# Mutating a minibinder against a Verrucomicrobiae plasmid stabilization protein

Target sequence: MTYEFHPAAEQEYADAAHWYEDQVEGLGGRFAAAIGQAVMSILKEPGRFQHLGDGLRVFRLNRWPYKLYYGYDQGGSHIRIVCVMHQKRQPEYWMERLRR

Starting binder sequence: SVFKKVYDIGKKYGEELGLSEKEYDDAFEEMVAKVDSVIEPGGEPTEESIEELKKVIEEQAKKAKNPRDKIILILLKLYLYLITQ

The two are predicted to dock like this:
């Protein structure tokens, strides 16, 4: 099982981690660790989390109010993280990333 | 930042409750996550989000029996105090 971040999703992740680190030293690292654990959970059971149609799925972090949207074809071997998004935001702005 | 002020002020209370630095930092992270669930990071507090935060504090107060849950309550109250000055 392999995975990648869409470049815009990687930037979203980096920006959030930077913002938290600017608030309190070490807080960005804690956020990054939570995202890393989420990715590992997705890789372990990529078909387990809520399906939104057309191979798009969502993983909701337990403690942090963030969601990871990812592409996964059932039975496939590759995961693409298309968005790292705060739970209060709407998904319209990243739907373009599903087009290749 | 308000989170930095809360972190610094709260350290003394964490020590008084017998929390290690690691336990305090974990509790602080949970407090941040609770605030962020009702006030989007980088966003301004609104009357609605302040009322939601008060409800989060009420819920935390019901379960604050051990030092970790008590410090989370203290940190949430400090945060609310600082944003409503």
């Amino acid at each position: 099982m392999t995975y990648e971040f869409h470049p815009a999703a990687e930037q979203e992740y980096a920006d959030a981690a930077h913002w938290y680190e600017d608030q309190v030293e070490g807080l960005g690292g804690r956020f990054a660790a939570a995202i890393g654990q989420a990715v590992m959970s997705i890789l372990k059971e990529p078909g387990r989390f809520q399906h939104l149609g057309d191979g798009l799925r969502v993983f909701r972090l337990n403690r942090w109010p963030y969601k990871l949207y990812y592409g996964y074809d059932q039975g496939g071997s590759h995961i693409r993280i298309v968005c790292v998004m705060h739970q209060k935001r709407q998904p319209e702005y990243w739907m373009e990333r599903l087009r290749r | 930042s308000v989170f930095k002020k809360v972190y610094d002020i709260g350290k003394k209370y964490g020590e008084e409750l017998g929390l290690s630095e690691k336990e305090y930092d974990d509790a602080f992270e949970e407090m941040v996550a609770k605030v962020d669930s009702v006030i989007e990071p980088g966003g301004e507090p609104t009357e609605e989000s302040i009322e939601e935060l008060k409800k989060v504090i009420e819920e935390q107060a019901k379960k604050a029996k051990n030092p970790r849950d008590k410090i989370i309550l203290i940190l949430l109250k400090l945060y609310l105090y600082l944003i409503t000055q």

All structures and outcomes here are computed predictions, not experimental measurements.

## E40D

The binder's loop residue E40 only grazes target H86 and R89. Applied to the starting design, E40D yields a much looser predicted binder, so that design remains the baseline. Aspartate merely brushes target K88, and binder D26 loses its salt bridge to target R30. Since the charge is unchanged, the shorter reach may be responsible.

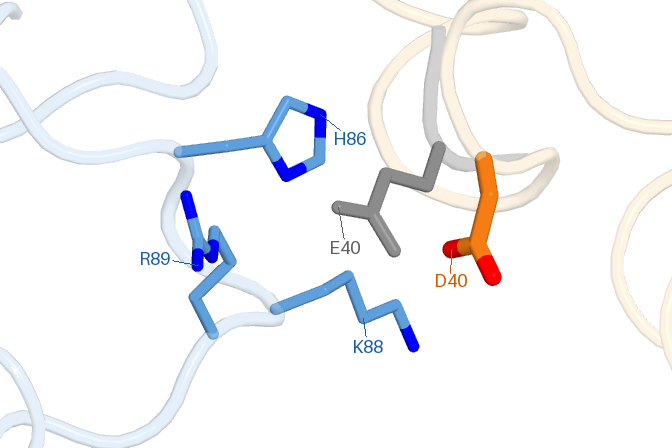
E40D beside target H86, K88 and R89, with the old side chain gray, the new one orange and target residues blue. Each close-up shows one of several predicted models, with close polar atoms joined by dashes; the discussion ignores those that don't recur across predictions.

## G42L

In the same loop, binder G42 lightly touches target W19. The G42L mutant is predicted to bind more weakly than the baseline. Leucine finds no stable partner, and neighboring P41 loses contact with target W19. The loop may depend on glycine's backbone freedom.

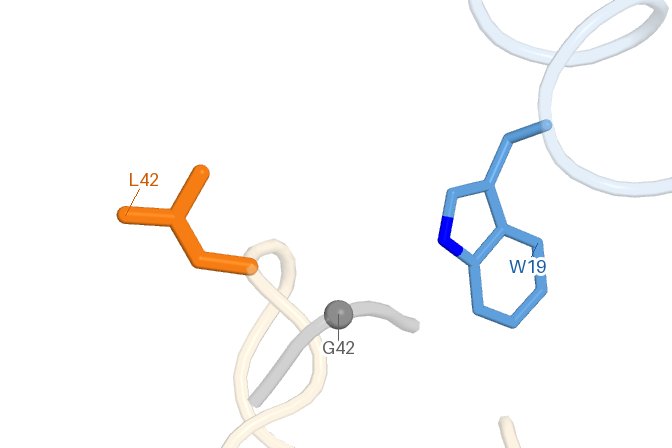
G42L near target W19.

## G42F

An aromatic ring now replaces the same glycine beside target W19. After G42F, the predicted affinity is much lower. Phenylalanine does rest against W19, but binder D26 and E30 lose their salt bridges to target R30 and R63. A bulky residue here probably disturbs the wider fit.

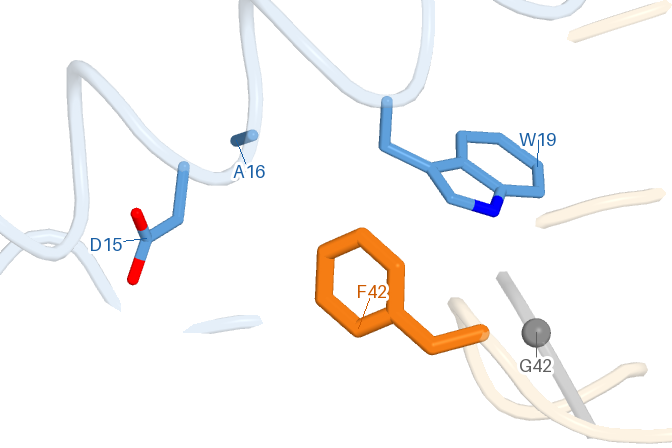
G42F with target D15, A16 and W19.

## S37L

Binder S37, in helix 2, skims target P65, Q87 and K88. Swapped into the baseline, S37L impairs predicted binding. Leucine leans on Q87, while binder E30 loses its salt bridge to target R63. This largely polar edge may suit a small side chain better.

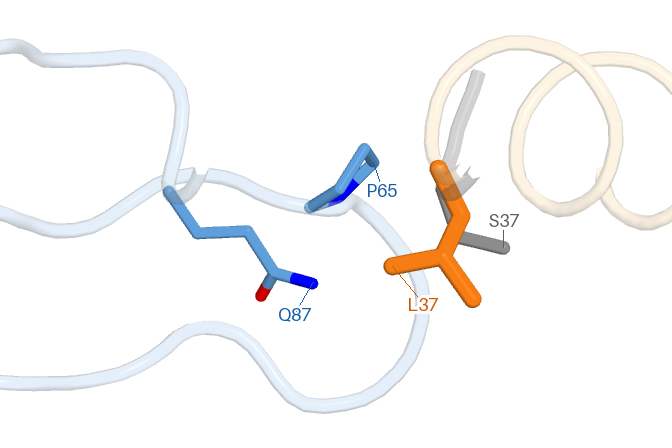
S37L with target P65 and Q87.

## Y7R

Y7, in the binder's first helix, lies against target V24. Introduced here, Y7R compromises the modelled affinity. Arginine still reaches V24, but a flexible, charged chain is presumably a poorer cover for valine than an aromatic ring.

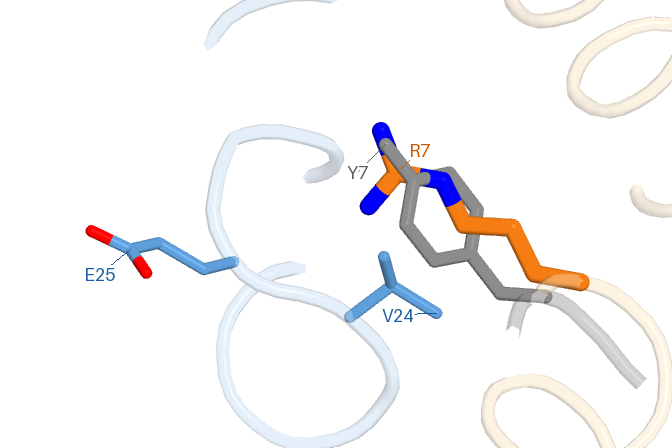
Y7R with target V24 and E25.

## V32S

V32, in binder helix 2, nestles against target Y20 and L27. With V32S, predicted binding falls sharply. The mutant cannot be placed reliably on the target, so its contacts are unknown. A small polar residue probably leaves this hydrophobic patch unfilled.

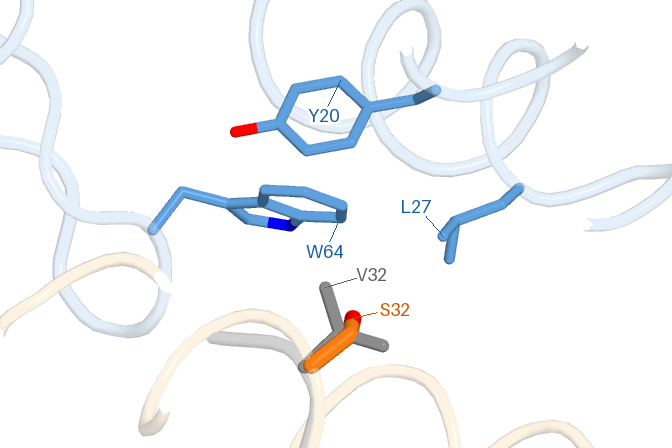
V32S with target Y20, L27 and W64.

## A33F

The next binder residue, A33, contacts target R63. A33F yields a far looser predicted binder. Again no trustworthy bound arrangement emerges, and one possibility is that the rigid ring is too large for the space.

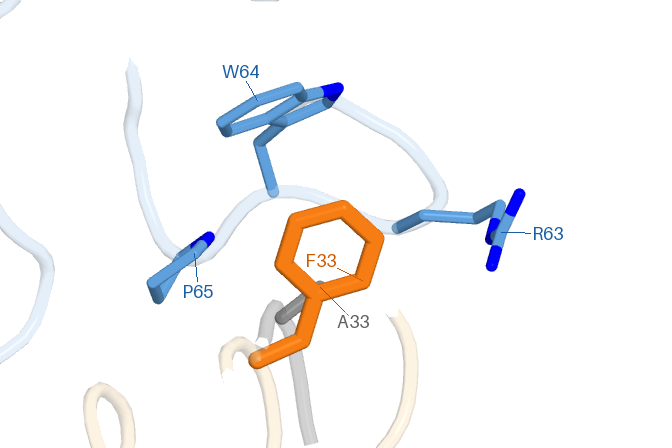
A33F with target R63, W64 and P65.

## S37M

Methionine is the next replacement for binder S37, at the fringe of target P65, Q87 and K88. Computed binding for S37M is weaker than that of the baseline. The new residue meets P65 and forms a backbone hydrogen bond to K88. These contacts do not explain the decline, though leucine's result also suggests a preference for small or polar residues.

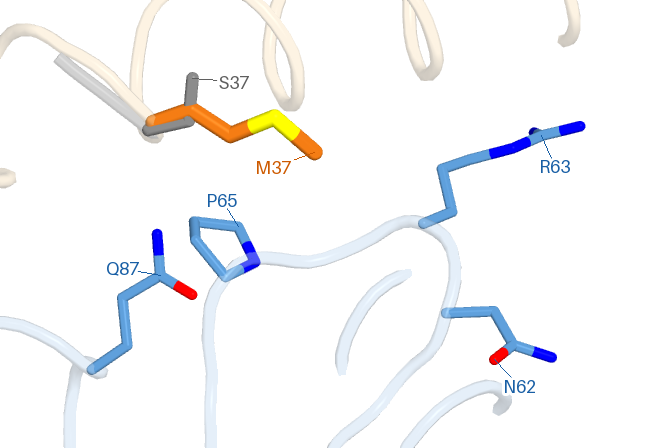
S37M with target N62, R63, P65 and Q87.

## A33I

Binder A33, facing target R63, now becomes a branched aliphatic residue. After A33I, the predicted affinity is higher, and this mutant becomes the baseline. Isoleucine touches both R63 and target W64, plausibly filling space that alanine leaves open without phenylalanine's bulk. The gain comes despite lost contacts elsewhere, including the salt bridge from binder D26 to target R30.

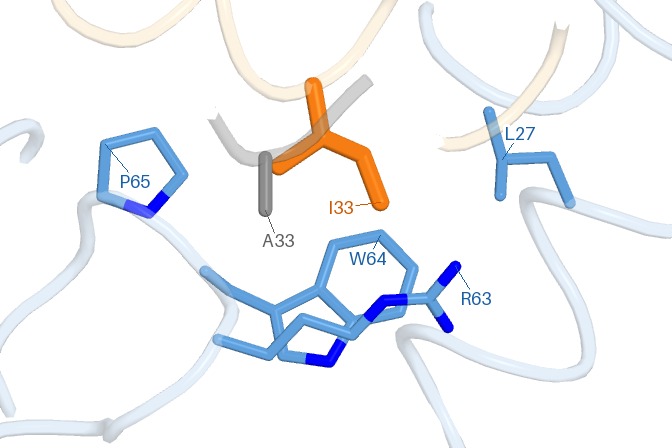
A33I with target L27, R63, W64 and P65.

## E40R

In the new baseline, binder E40 lies along target H86 and R89, forming a salt bridge with the latter. E40R leaves predicted binding about the same and is not kept. Arginine contacts H86 and K88 but places its positive charge near R89. Together with E40D, this suggests that length matters more than charge here.

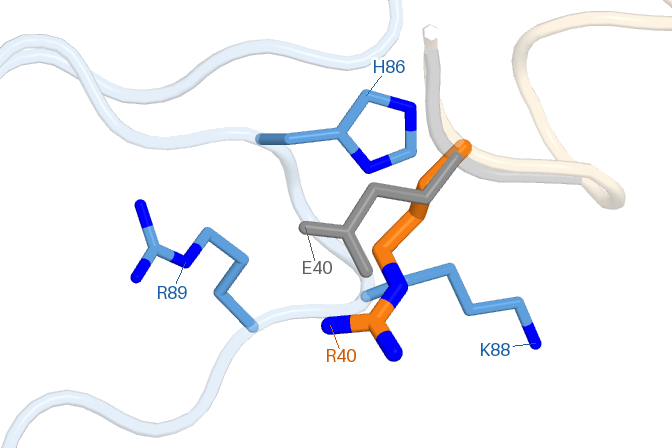
E40R with target H86, K88 and R89.

## F3Y

F3, in binder helix 1, rests on target W19 and Q23. F3Y improves the modelled affinity and joins A33I in the baseline. Tyrosine keeps both contacts, while binder S1 hydrogen-bonds to Q23, Y7 returns to target V24, and D26 regains target R30. A polar tip may suit this site, although no hydrogen bond from the hydroxyl is evident.

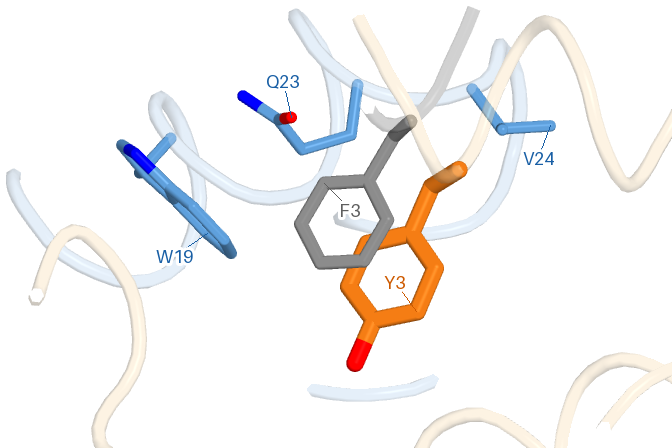
F3Y with target W19, Q23 and V24.

## I33M

Binder I33 sits against target R63 and W64. With I33M, predicted binding drops steeply. Methionine touches the same pair, but binder E29 loses its salt bridge to R63 and gains a hydrogen bond to W64. Isoleucine's compact shape probably fits without disturbing that neighboring ion pair.

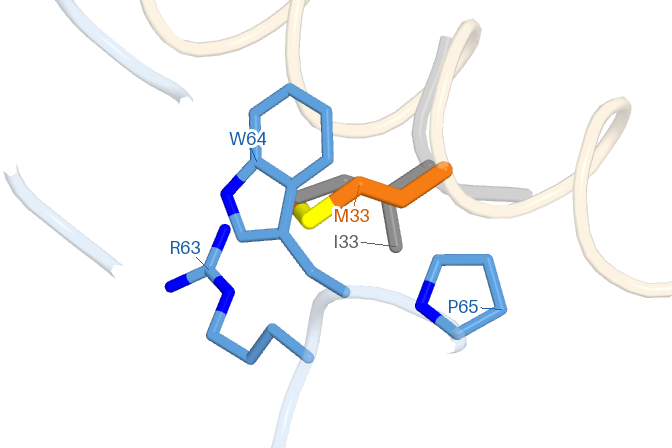
I33M with target R63, W64 and P65.

## F28L

F28, in binder helix 2, covers target V24. F28L yields a much looser predicted binder. Leucine still meets V24, but binder Y7 no longer does, and the links from binder S1 to target Q23 and binder D26 to target R30 disappear. The larger ring may help position both helices around the valine.

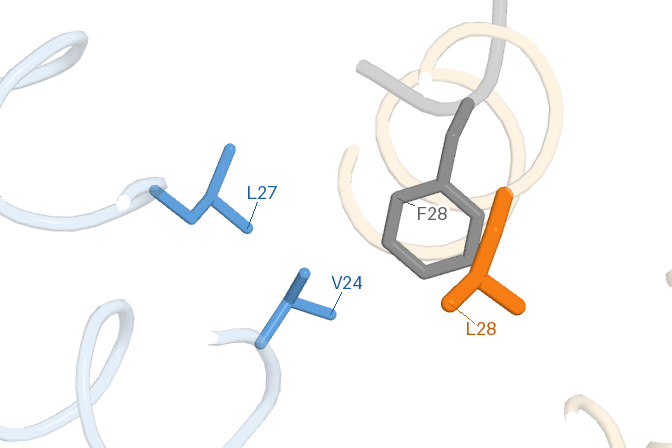
F28L with target V24 and L27.

## E29I

Binder E29, also in helix 2, contacts target W64 and forms salt bridges with target R30 and R63. E29I is expected to bind far more weakly than the baseline. Isoleucine retains only a nonpolar contact with R30, presumably leaving the two arginines without their shared countercharge.

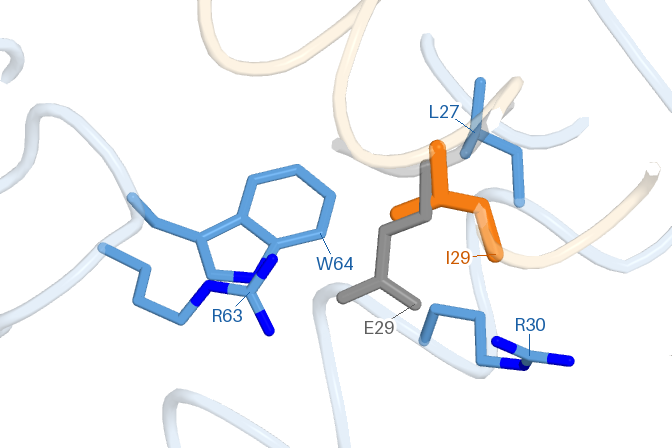
E29I with target L27, R30, R63 and W64.

## K4E

K4, in binder helix 1, makes only glancing contact with target Q23 and V24. After K4E, the predicted affinity is much lower. Glutamate has no lasting target contact, and binder S1, Y7 and D26 lose their partners. Repulsion from nearby target E25 is conceivable, but the contacts do not establish it.

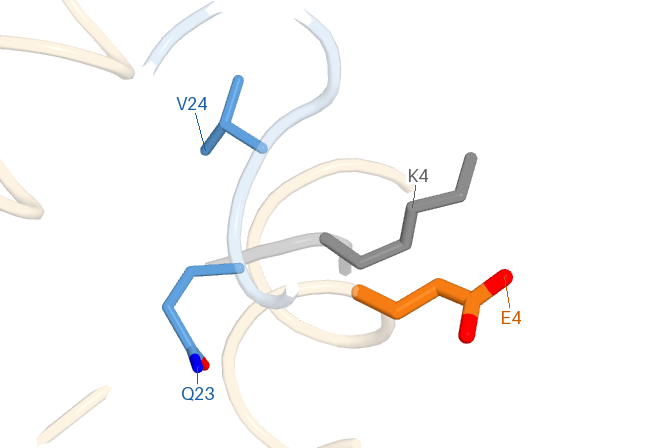
K4E with target Q23 and V24.

## Y3K

Binder Y3 lies against target W19 and Q23. Swapped into the baseline, Y3K hardly alters predicted binding, and tyrosine stays. Lysine keeps Q23 and gives up W19, while binder E29 and V32 gain interactions with target W64. A ring thus seems dispensable, and the polar end shared by tyrosine and lysine may matter more.

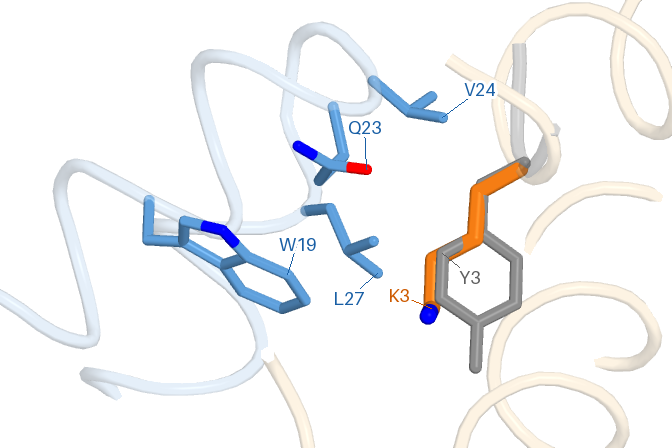
Y3K with target W19, Q23, V24 and L27.

## P41F

The binder's loop residue P41 contacts target W19 and H86. P41F roughly conserves the modelled affinity and is not carried forward. Phenylalanine keeps W19 and trades H86 for target A16. Binder V32 gains contacts as S1, Y7 and D26 lose theirs, so the changes may cancel.

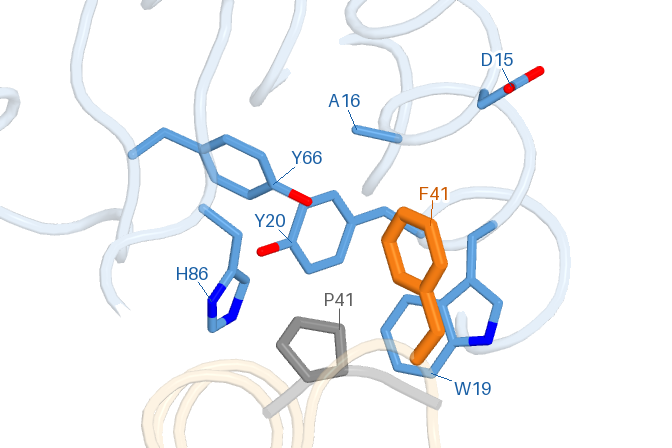
P41F with target A16, W19, Y20 and H86 among the surrounding residues.

## D25M

D25, in binder helix 2, only brushes target R30. With D25M, predicted binding goes up, and the mutation enters the baseline. Methionine lies against target L27 and R30. Its long nonpolar chain probably extends the hydrophobic interface over the leucine and the arginine's aliphatic stem.

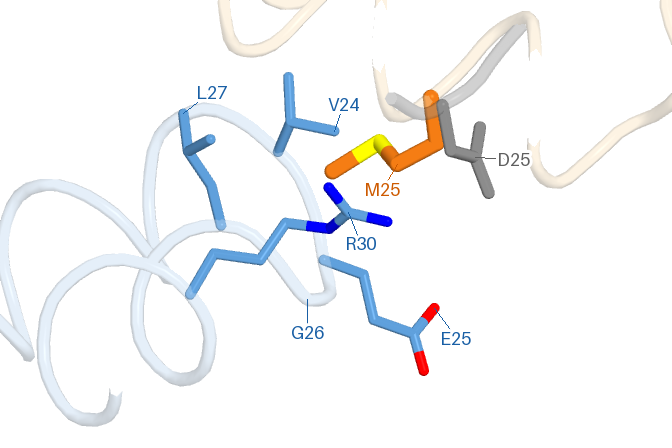
D25M with target V24, E25, G26, L27 and R30.

## M25A

Binder M25, spanning target L27 and R30, is now cut back to alanine. M25A yields a far looser predicted binder and is discarded. Alanine makes no persistent target contact, suggesting that methionine helps through its reach and not simply by removing aspartate's charge.

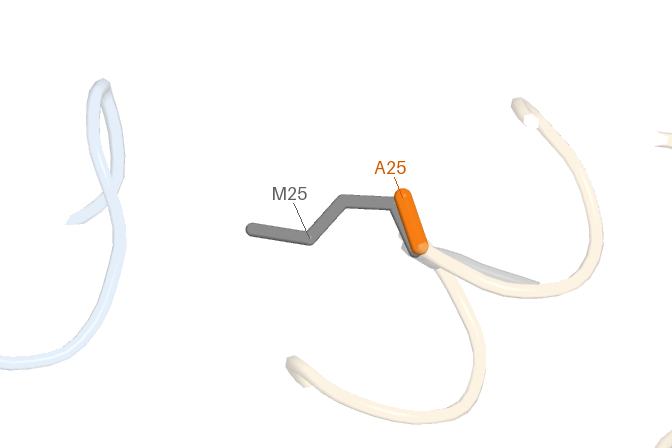
M25A, with the previous binder overlaid on the new pose and no target residue close enough to draw.

## The final design

The best design carries F3Y+D25M+A33I. It is predicted to bind far better than the starting binder, with a confidently modelled interface.

Final binder sequence: SVYKKVYDIGKKYGEELGLSEKEYMDAFEEMVIKVDSVIEPGGEPTEESIEELKKVIEEQAKKAKNPRDKIILILLKLYLYLITQ

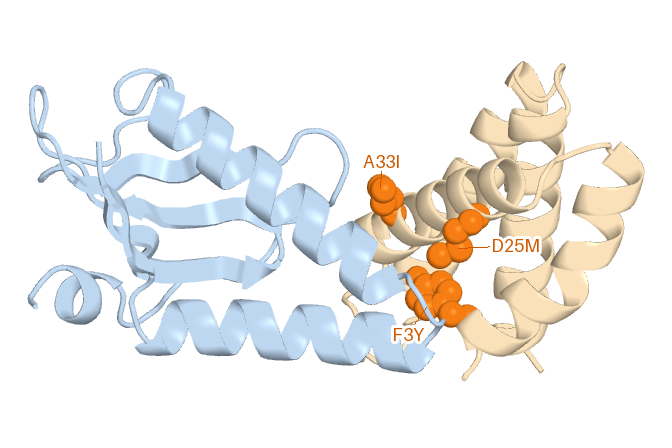
The final complex, with the target pale blue, the binder pale orange and side chains that differ from the start as orange spheres.

## What the target asks of a binder

The predictions favor an interface carried by binder helix 2, combining fitted hydrophobic residues with acidic ones. They favor a long nonpolar chain at 25 over target L27 and R30, an aromatic ring at 28 over target V24, valine at 32 against target L27, and isoleucine at 33 against target R63 and W64. Glutamate at 29 pairs with both target arginines, R30 and R63, supported by binder D26 and E30, which are not themselves mutated here.

At the binder's periphery, the predictions favor tyrosine at 7, lysine at 4, serine at 37 and glycine at 42. There is more latitude at 3 (tyrosine or lysine), 40 (glutamate or arginine) and 41 (proline or phenylalanine).

They disfavor smaller side chains at binder positions 25, 28, 32 and 40, a hydrophobic replacement for E29, glutamate at 4 and arginine at 7. They also argue against phenylalanine or methionine at 33 and large hydrophobic residues at 37 or 42, where even new contacts can accompany weaker predicted binding.